# Nanobody variants against a SnoaL-like protein

A phenylalanine is the lone aromatic residue of the site examined here, a mostly β-strand surface on a SnoaL-like domain-containing protein from Sphingomonadaceae. All structures and outcomes below came from computation, and none was measured.

Target: MKSLSEIVSSFMGTFNVGDYEAMLEFISDTAVYIDPNGIEHKGRAAVGEALAPGFAVSDSKSHYEVTATMIDEDQSMGLVTWTLLITAPDETQSSIDGLDILHVRDGKIILKDAFCKANEIAVRQVA

Starting nanobody: DVQLVESGGGLVQPGGSLRLSCAASESIISKSIMAWYRQGPGEQRELVAVILPSGLTFYADSVKGRFTISRDNAKNMVYLLMSNLRPEDTAVYYCNRWGYGPWGQGTQVTVSS

Co-folded model of the target and the binder:
Amino acid sequence: MKSLSEIVSSFMGTFNVGDYEAMLEFISDTAVYIDPNGIEHKGRAAVGEALAPGFAVSDSKSHYEVTATMIDEDQSMGLVTWTLLITAPDETQSSIDGLDILHVRDGKIILKDAFCKANEIAVRQVA
Amino acid sequence: DVQLVESGGGLVQPGGSLRLSCAASESIISKSIMAWYRQGPGEQRELVAVILPSGLTFYADSVKGRFTISRDNAKNMVYLLMSNLRPEDTAVYYCNRWGYGPWGQGTQVTVSS
């Protein structure tokens, strides 16, 4: 049986390995991904499409450096902070700081709520 | 930019308690992910506690059950209540809006018998 900590760390690890199918195995059929722009992607297929660009082949190298993992066993939630390091083909480096709040049920991600340092305010119409 | 000033540190015996304060110059902390970090001598800065705009809180394993983060939006304050302090909690403590630089001066906590 995987612990909550193991589920969270293994899921985050798929982004460095670049294993898209392994990432999808962590995603519940009814999962929701809230991207850094505040857009909700509902269901495994939609979540997979939204996350697919991070698994695409690129001339740039990317690496997620997980900087903290915090687990709330009682609420079945994890908070992960990270820095995404991007190295261009000319070796120019850039970075993006990010944070994910992950809700887990039955060993799968049911909610991924993502934040990035460069977030924009999302204006939503109520009706 | 928001200015954040940490205070409340000091010298305390093992098992003791301290309440750290983080005063913000503007009222935006209610909409921000706020965090406490600490840095011991020669160590990297470590995330200790987080409070979300929703009020949800998260803690590092090393402090879970002993530390409590809270926020008073009316006073533009974030707090860290530290209980049952241990020598390994000795560090400079920093309050920050997650993803925001620069860091303040921090407040020193020293736990020594």

Both chains are numbered sequentially, without an antibody numbering scheme. Each variant was built on the template, meaning the best design at that point. The starting nanobody was the first template, and it could not be placed reliably on the target.

## 1. W98Y

Benchmarked against the template, the W98Y variant ranked lower for predicted binding. This CDR3 replacement exchanged an indole for a smaller phenol ring. Neither design had a dependable pose, so contacts could not explain the drop.

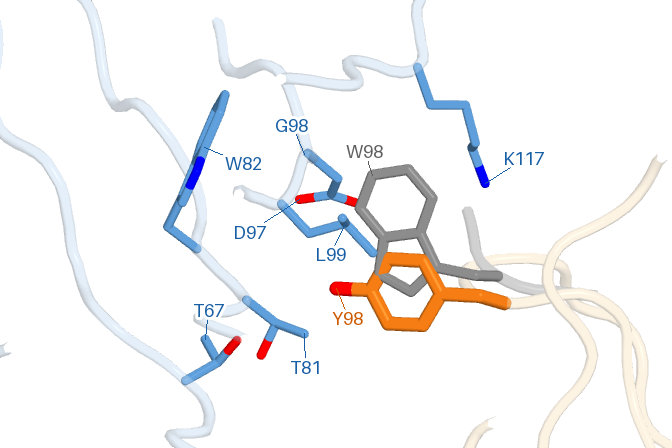
W98Y near target D97, G98 and L99, with the old side chain gray, the new one orange and target residues blue. Dashes in these pictures mark polar contacts in a single prediction; a bond that most other predictions lack is treated as absent in the text.

## 2. V50L

The modelled interface after V50L was plausibly less stable. Leucine lengthened this CDR2 side chain while keeping it hydrophobic, and the nanobody's placement remained uncertain.

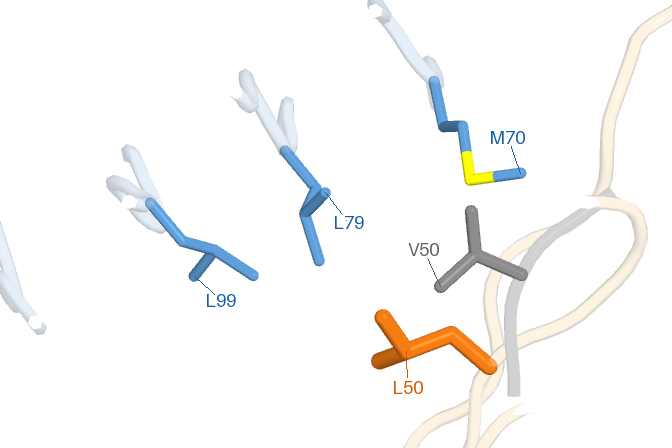
V50L with target M70, L79 and L99.

## 3. W98D

It seemed that W98D left predicted affinity lower. A short, charged side chain took the place of a broad aromatic one in CDR3, with no trustworthy pose to show the consequences.

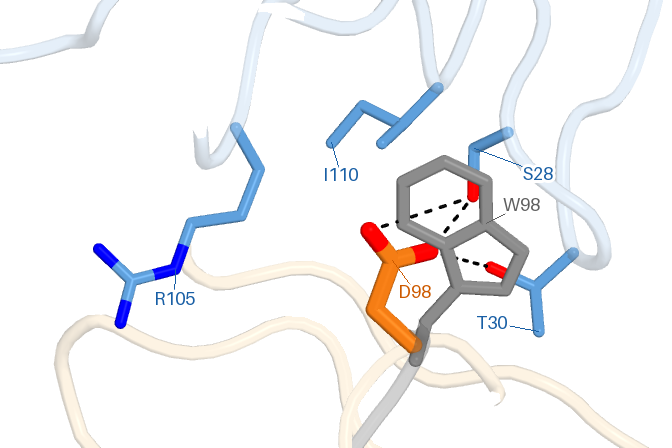
W98D near target S28, T30, R105 and I110, with the old binder superposed on the new pose.

## 4. V50S

The V50S variant was predicted to bind less tightly than the template, and its position was again unresolved. With both a longer and a smaller, polar residue faring worse, valine's compact hydrophobic shape may have suited this CDR2 position.

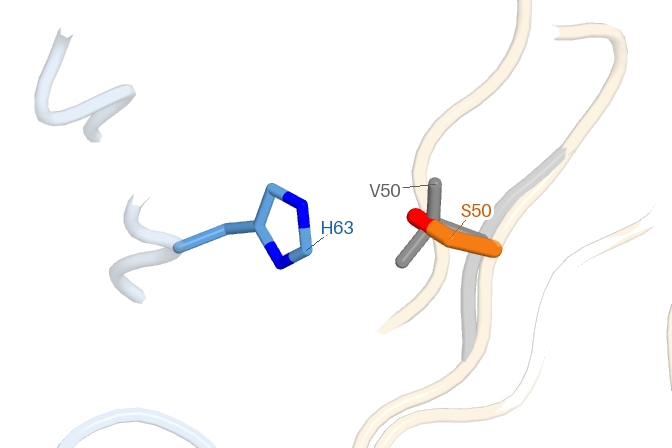
V50S near target H63, with the old binder superposed on the new pose.

## 5. I33G

The computed verdict on I33G was reduced binding. Glycine removed a hydrophobic CDR1 side chain and allowed more backbone freedom, but the pose was too uncertain to say which mattered.

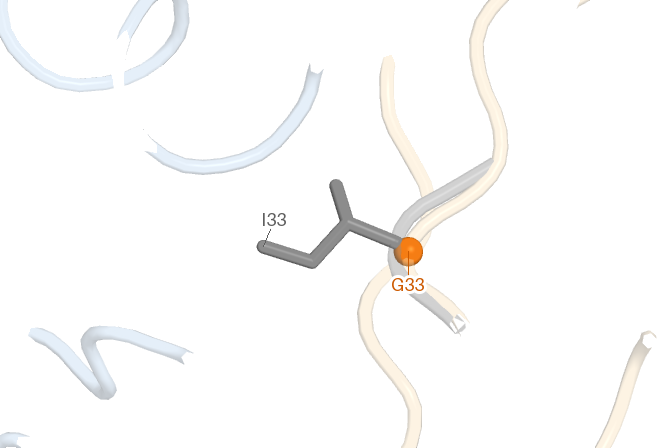
I33G, with the old binder superposed on the new pose and no target residue near enough to draw.

## 6. I33V

Compared with the template, the binder carrying I33V showed a loss of predicted affinity. Valine kept isoleucine's branching and lacked just one carbon, hinting that length mattered here, although no reliable contacts supported that reading.

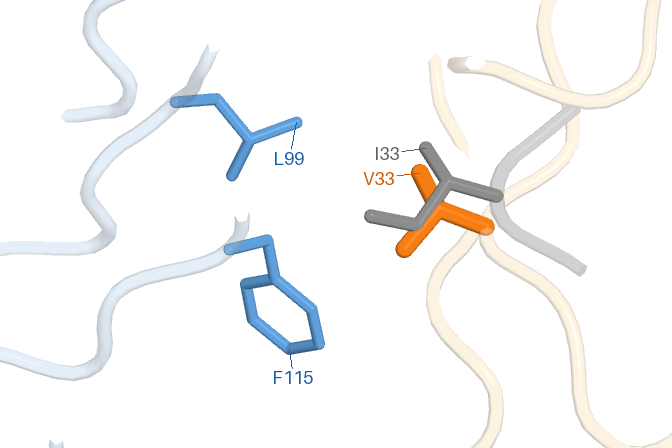
I33V with target L99 and F115.

## 7. W98F

The W98F variant ranked about level with the template for predicted binding, still without a settled pose. Phenylalanine fared better than tyrosine or aspartate had, suggesting a preference for a largely nonpolar ring. The starting design remained the template.

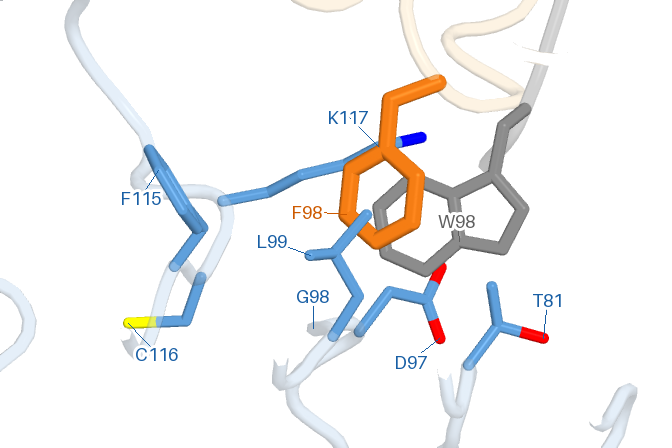
W98F with target residues including L99, F115 and C116.

## 8. L56M/W98N

After L56M/W98N, the modelled interface was plausibly less stable. CDR2 gained a flexible methionine while CDR3 traded its indole for a small amide. The pose stayed uncertain, and the two effects could not be separated.

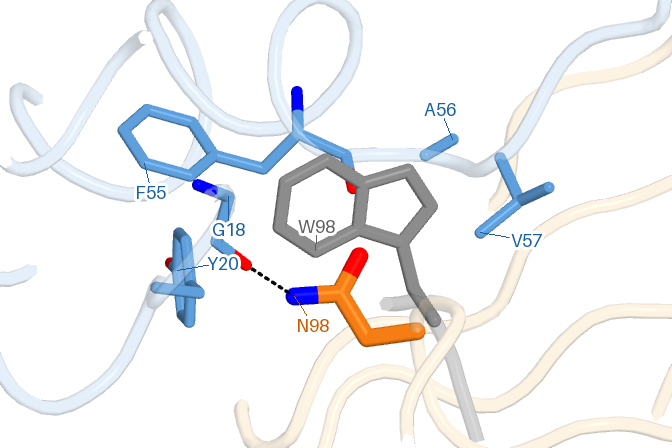
W98N near target Y20, F55 and V57, with the old binder superposed on the new pose.

## 9. L52V

L52V appeared to raise predicted affinity. The nanobody now had a credible pose, with V52 in CDR2 resting against target I101. The shorter, β-branched side chain may have let the loop sit closer to the hydrophobic strands. This variant became the template.

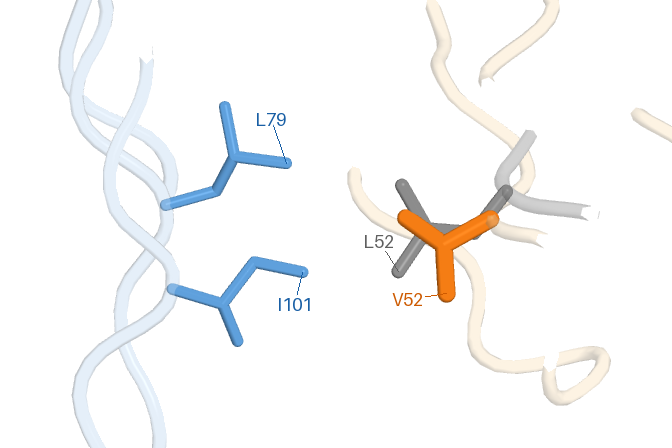
L52V with target L79 and I101.

## 10. V52F/G99S

The V52F/G99S variant was predicted to bind far less tightly than the template. Binder V52 had lain against target I101, and G99 in CDR3 had grazed target K117, but the variant lost any definite pose. Both replacements added bulk, so crowding at either position was a possible cause.

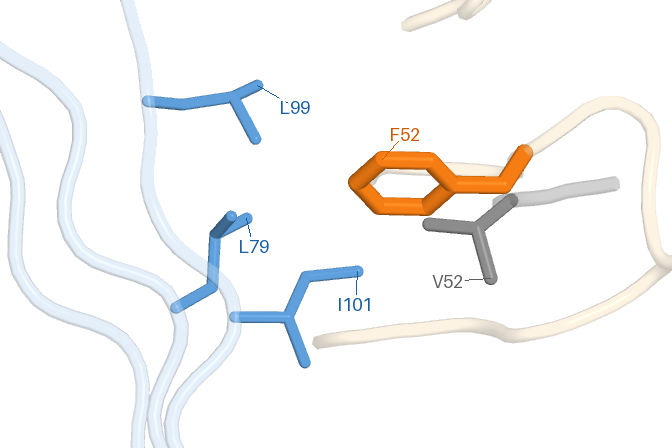
V52F with target L79, L99 and I101.

## 11. F58Y/G99L

The computed verdict on F58Y/G99L was greatly reduced binding, with no reliable placement. In the template, F58 of CDR2 had nestled among target M70, M77, G78, L79 and I101. A hydroxyl could have been costly in those nonpolar surroundings, or leucine too large beside target K117. Neither replacement was tested alone.

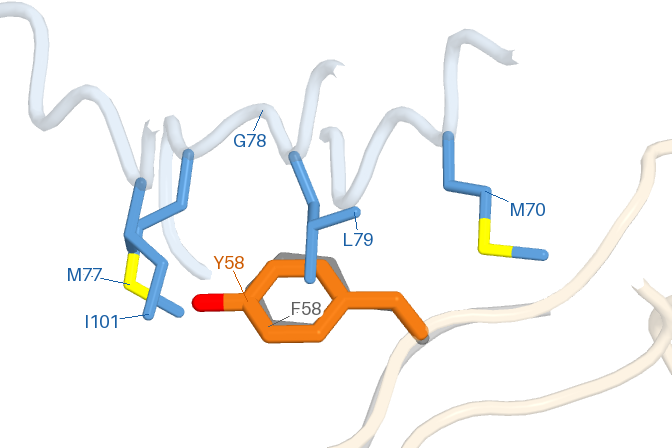
F58Y with target M70, M77, G78, L79 and I101, the variant superposed on the earlier pose.

## 12. Y59W

Relative to the template, the binder carrying Y59W showed a large loss of predicted affinity. Y59 in CDR2 had only brushed target M70, yet tryptophan left the pose undefined. So faint a contact did not explain the loss; the bigger ring may have disturbed the nanobody itself.

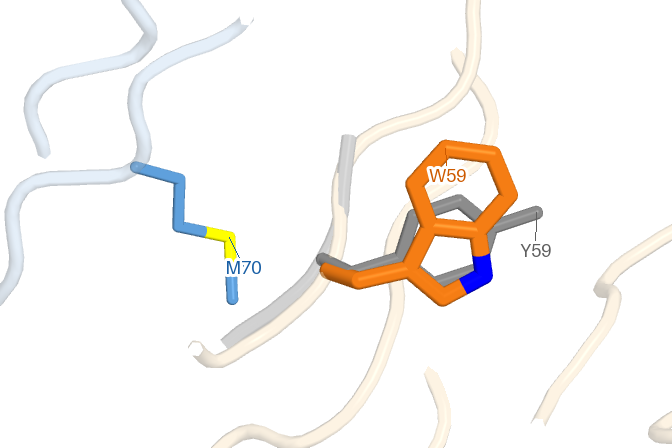
Y59W with target M70.

## 13. L56H

The L56H variant ranked far above the template for predicted binding. In CDR2, L56 had leaned on target M77, and histidine kept that contact while also reaching target Q75. A flat, polar ring plausibly suited this boundary between methionine and glutamine. L52V/L56H became the template.

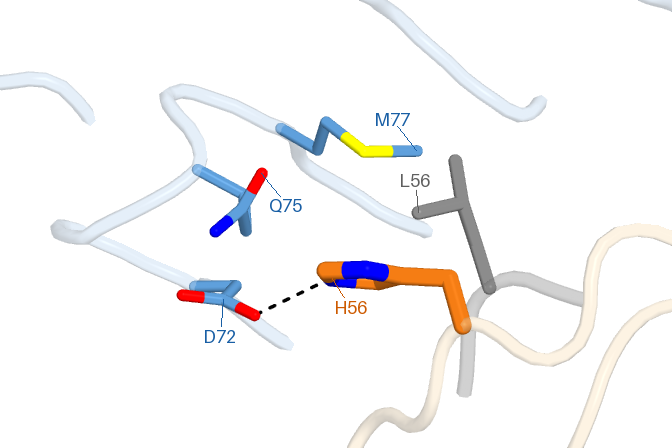
L56H with target D72, Q75 and M77.

## 14. F58V/W98S

The modelled interface after F58V/W98S was plausibly much less stable. Binder F58 had covered target M70, D72, M77, G78 and L79, while W98 had spanned target D97, G98, L99, F115 and C116. With both rings gone, no dependable pose remained. Lost hydrophobic burial was a likely reason, though each replacement's share was unknown.

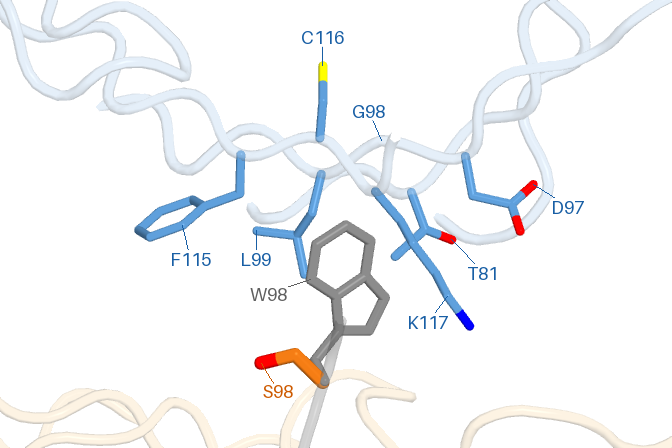
W98S with target residues including L99, F115 and C116, the variant superposed on the earlier pose.

## 15. Y100D/G101E

It seemed that Y100D/G101E left predicted affinity higher. Neither CDR3 position had made a consistent contact before. Both acidic residues now lightly touched target K117, and the backbone of binder G99 gained a hydrogen bond to that lysine. Charge attraction may have steadied the loop, but neither replacement could be credited alone. Both joined L52V/L56H in the template.

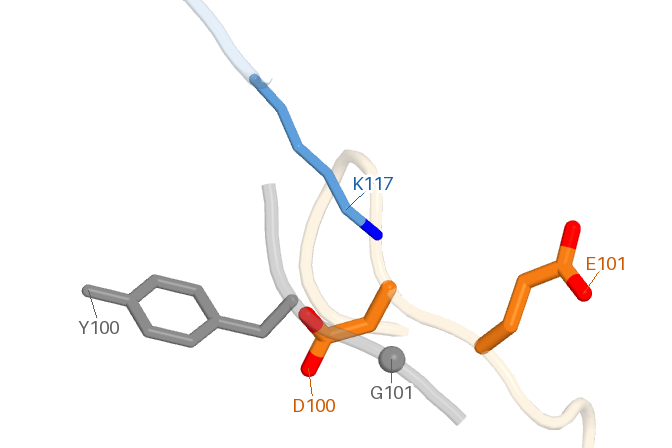
Y100D/G101E with target K117.

## 16. I33L/W98Y

The I33L/W98Y variant was predicted to bind far less tightly than the template. Binder I33 had met target L99 and F115, whereas leucine reached only L99. Binder Y98 kept target G98 and L99, added T81 and hydrogen-bonded to the G98 backbone, but lost D97, F115 and C116. Both positions thus gave up F115, and the new hydrogen bond apparently did not compensate.

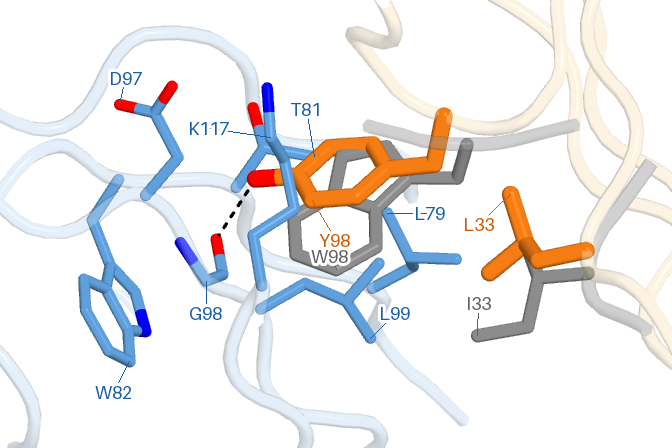
I33L/W98Y with target residues including T81, G98 and L99.

## 17. H56S

The computed verdict on H56S was reduced binding. H56 had rested on target M77 in this template, while serine only skimmed M77 and Q75. Polarity alone seemed insufficient without a side chain large enough to cover the methionine.

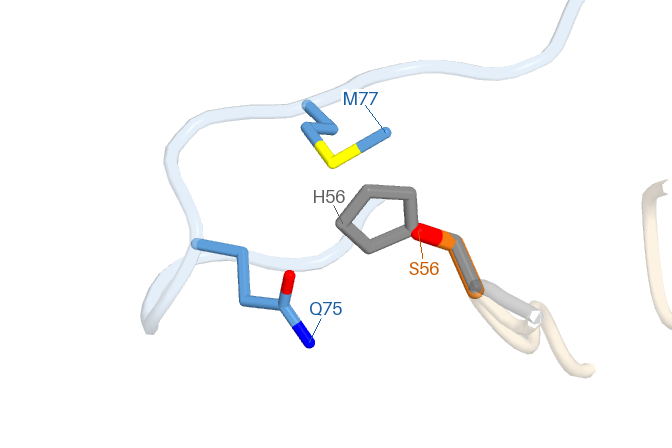
H56S with target Q75 and M77.

## The resulting design

The best design was L52V/L56H/Y100D/G101E. It ranked far above the start for predicted binding, and its interface was modelled with confidence.

Final nanobody: DVQLVESGGGLVQPGGSLRLSCAASESIISKSIMAWYRQGPGEQRELVAVIVPSGHTFYADSVKGRFTISRDNAKNMVYLLMSNLRPEDTAVYYCNRWGDEPWGQGTQVTVSS

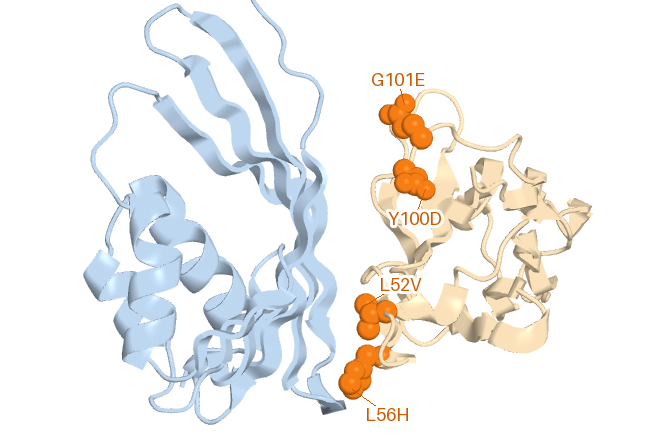
The final complex, with the target pale blue, the binder pale orange and side chains differing from the start as orange spheres.

## What this target wants

The predictions favored hydrophobic coverage of two neighboring patches. On one, binder F58 lay across target M70, D72, M77, G78 and L79, with V50 against M70 and L79, framework L47 against M70, and a compact V52 against I101. On the other, binder W98 spanned target D97 to L99, F115 and C116, supported by I33 against L99 and F115.

At the edges, the models favored polar residues: histidine at binder 56 over target M77, and the acidic pair at binder 100 and 101 near target K117. The backbone of binder G99 hydrogen-bonded to K117, and framework K64 to the backbone of target I71.

The predictions argued against shortening binder I33 or H56, swapping V50 for leucine or serine, putting tyrosine or aspartate at 98, and enlarging Y59. Extra bulk at 52 or 99 and replacements of F58 also looked unfavorable, though that evidence came mostly from paired changes.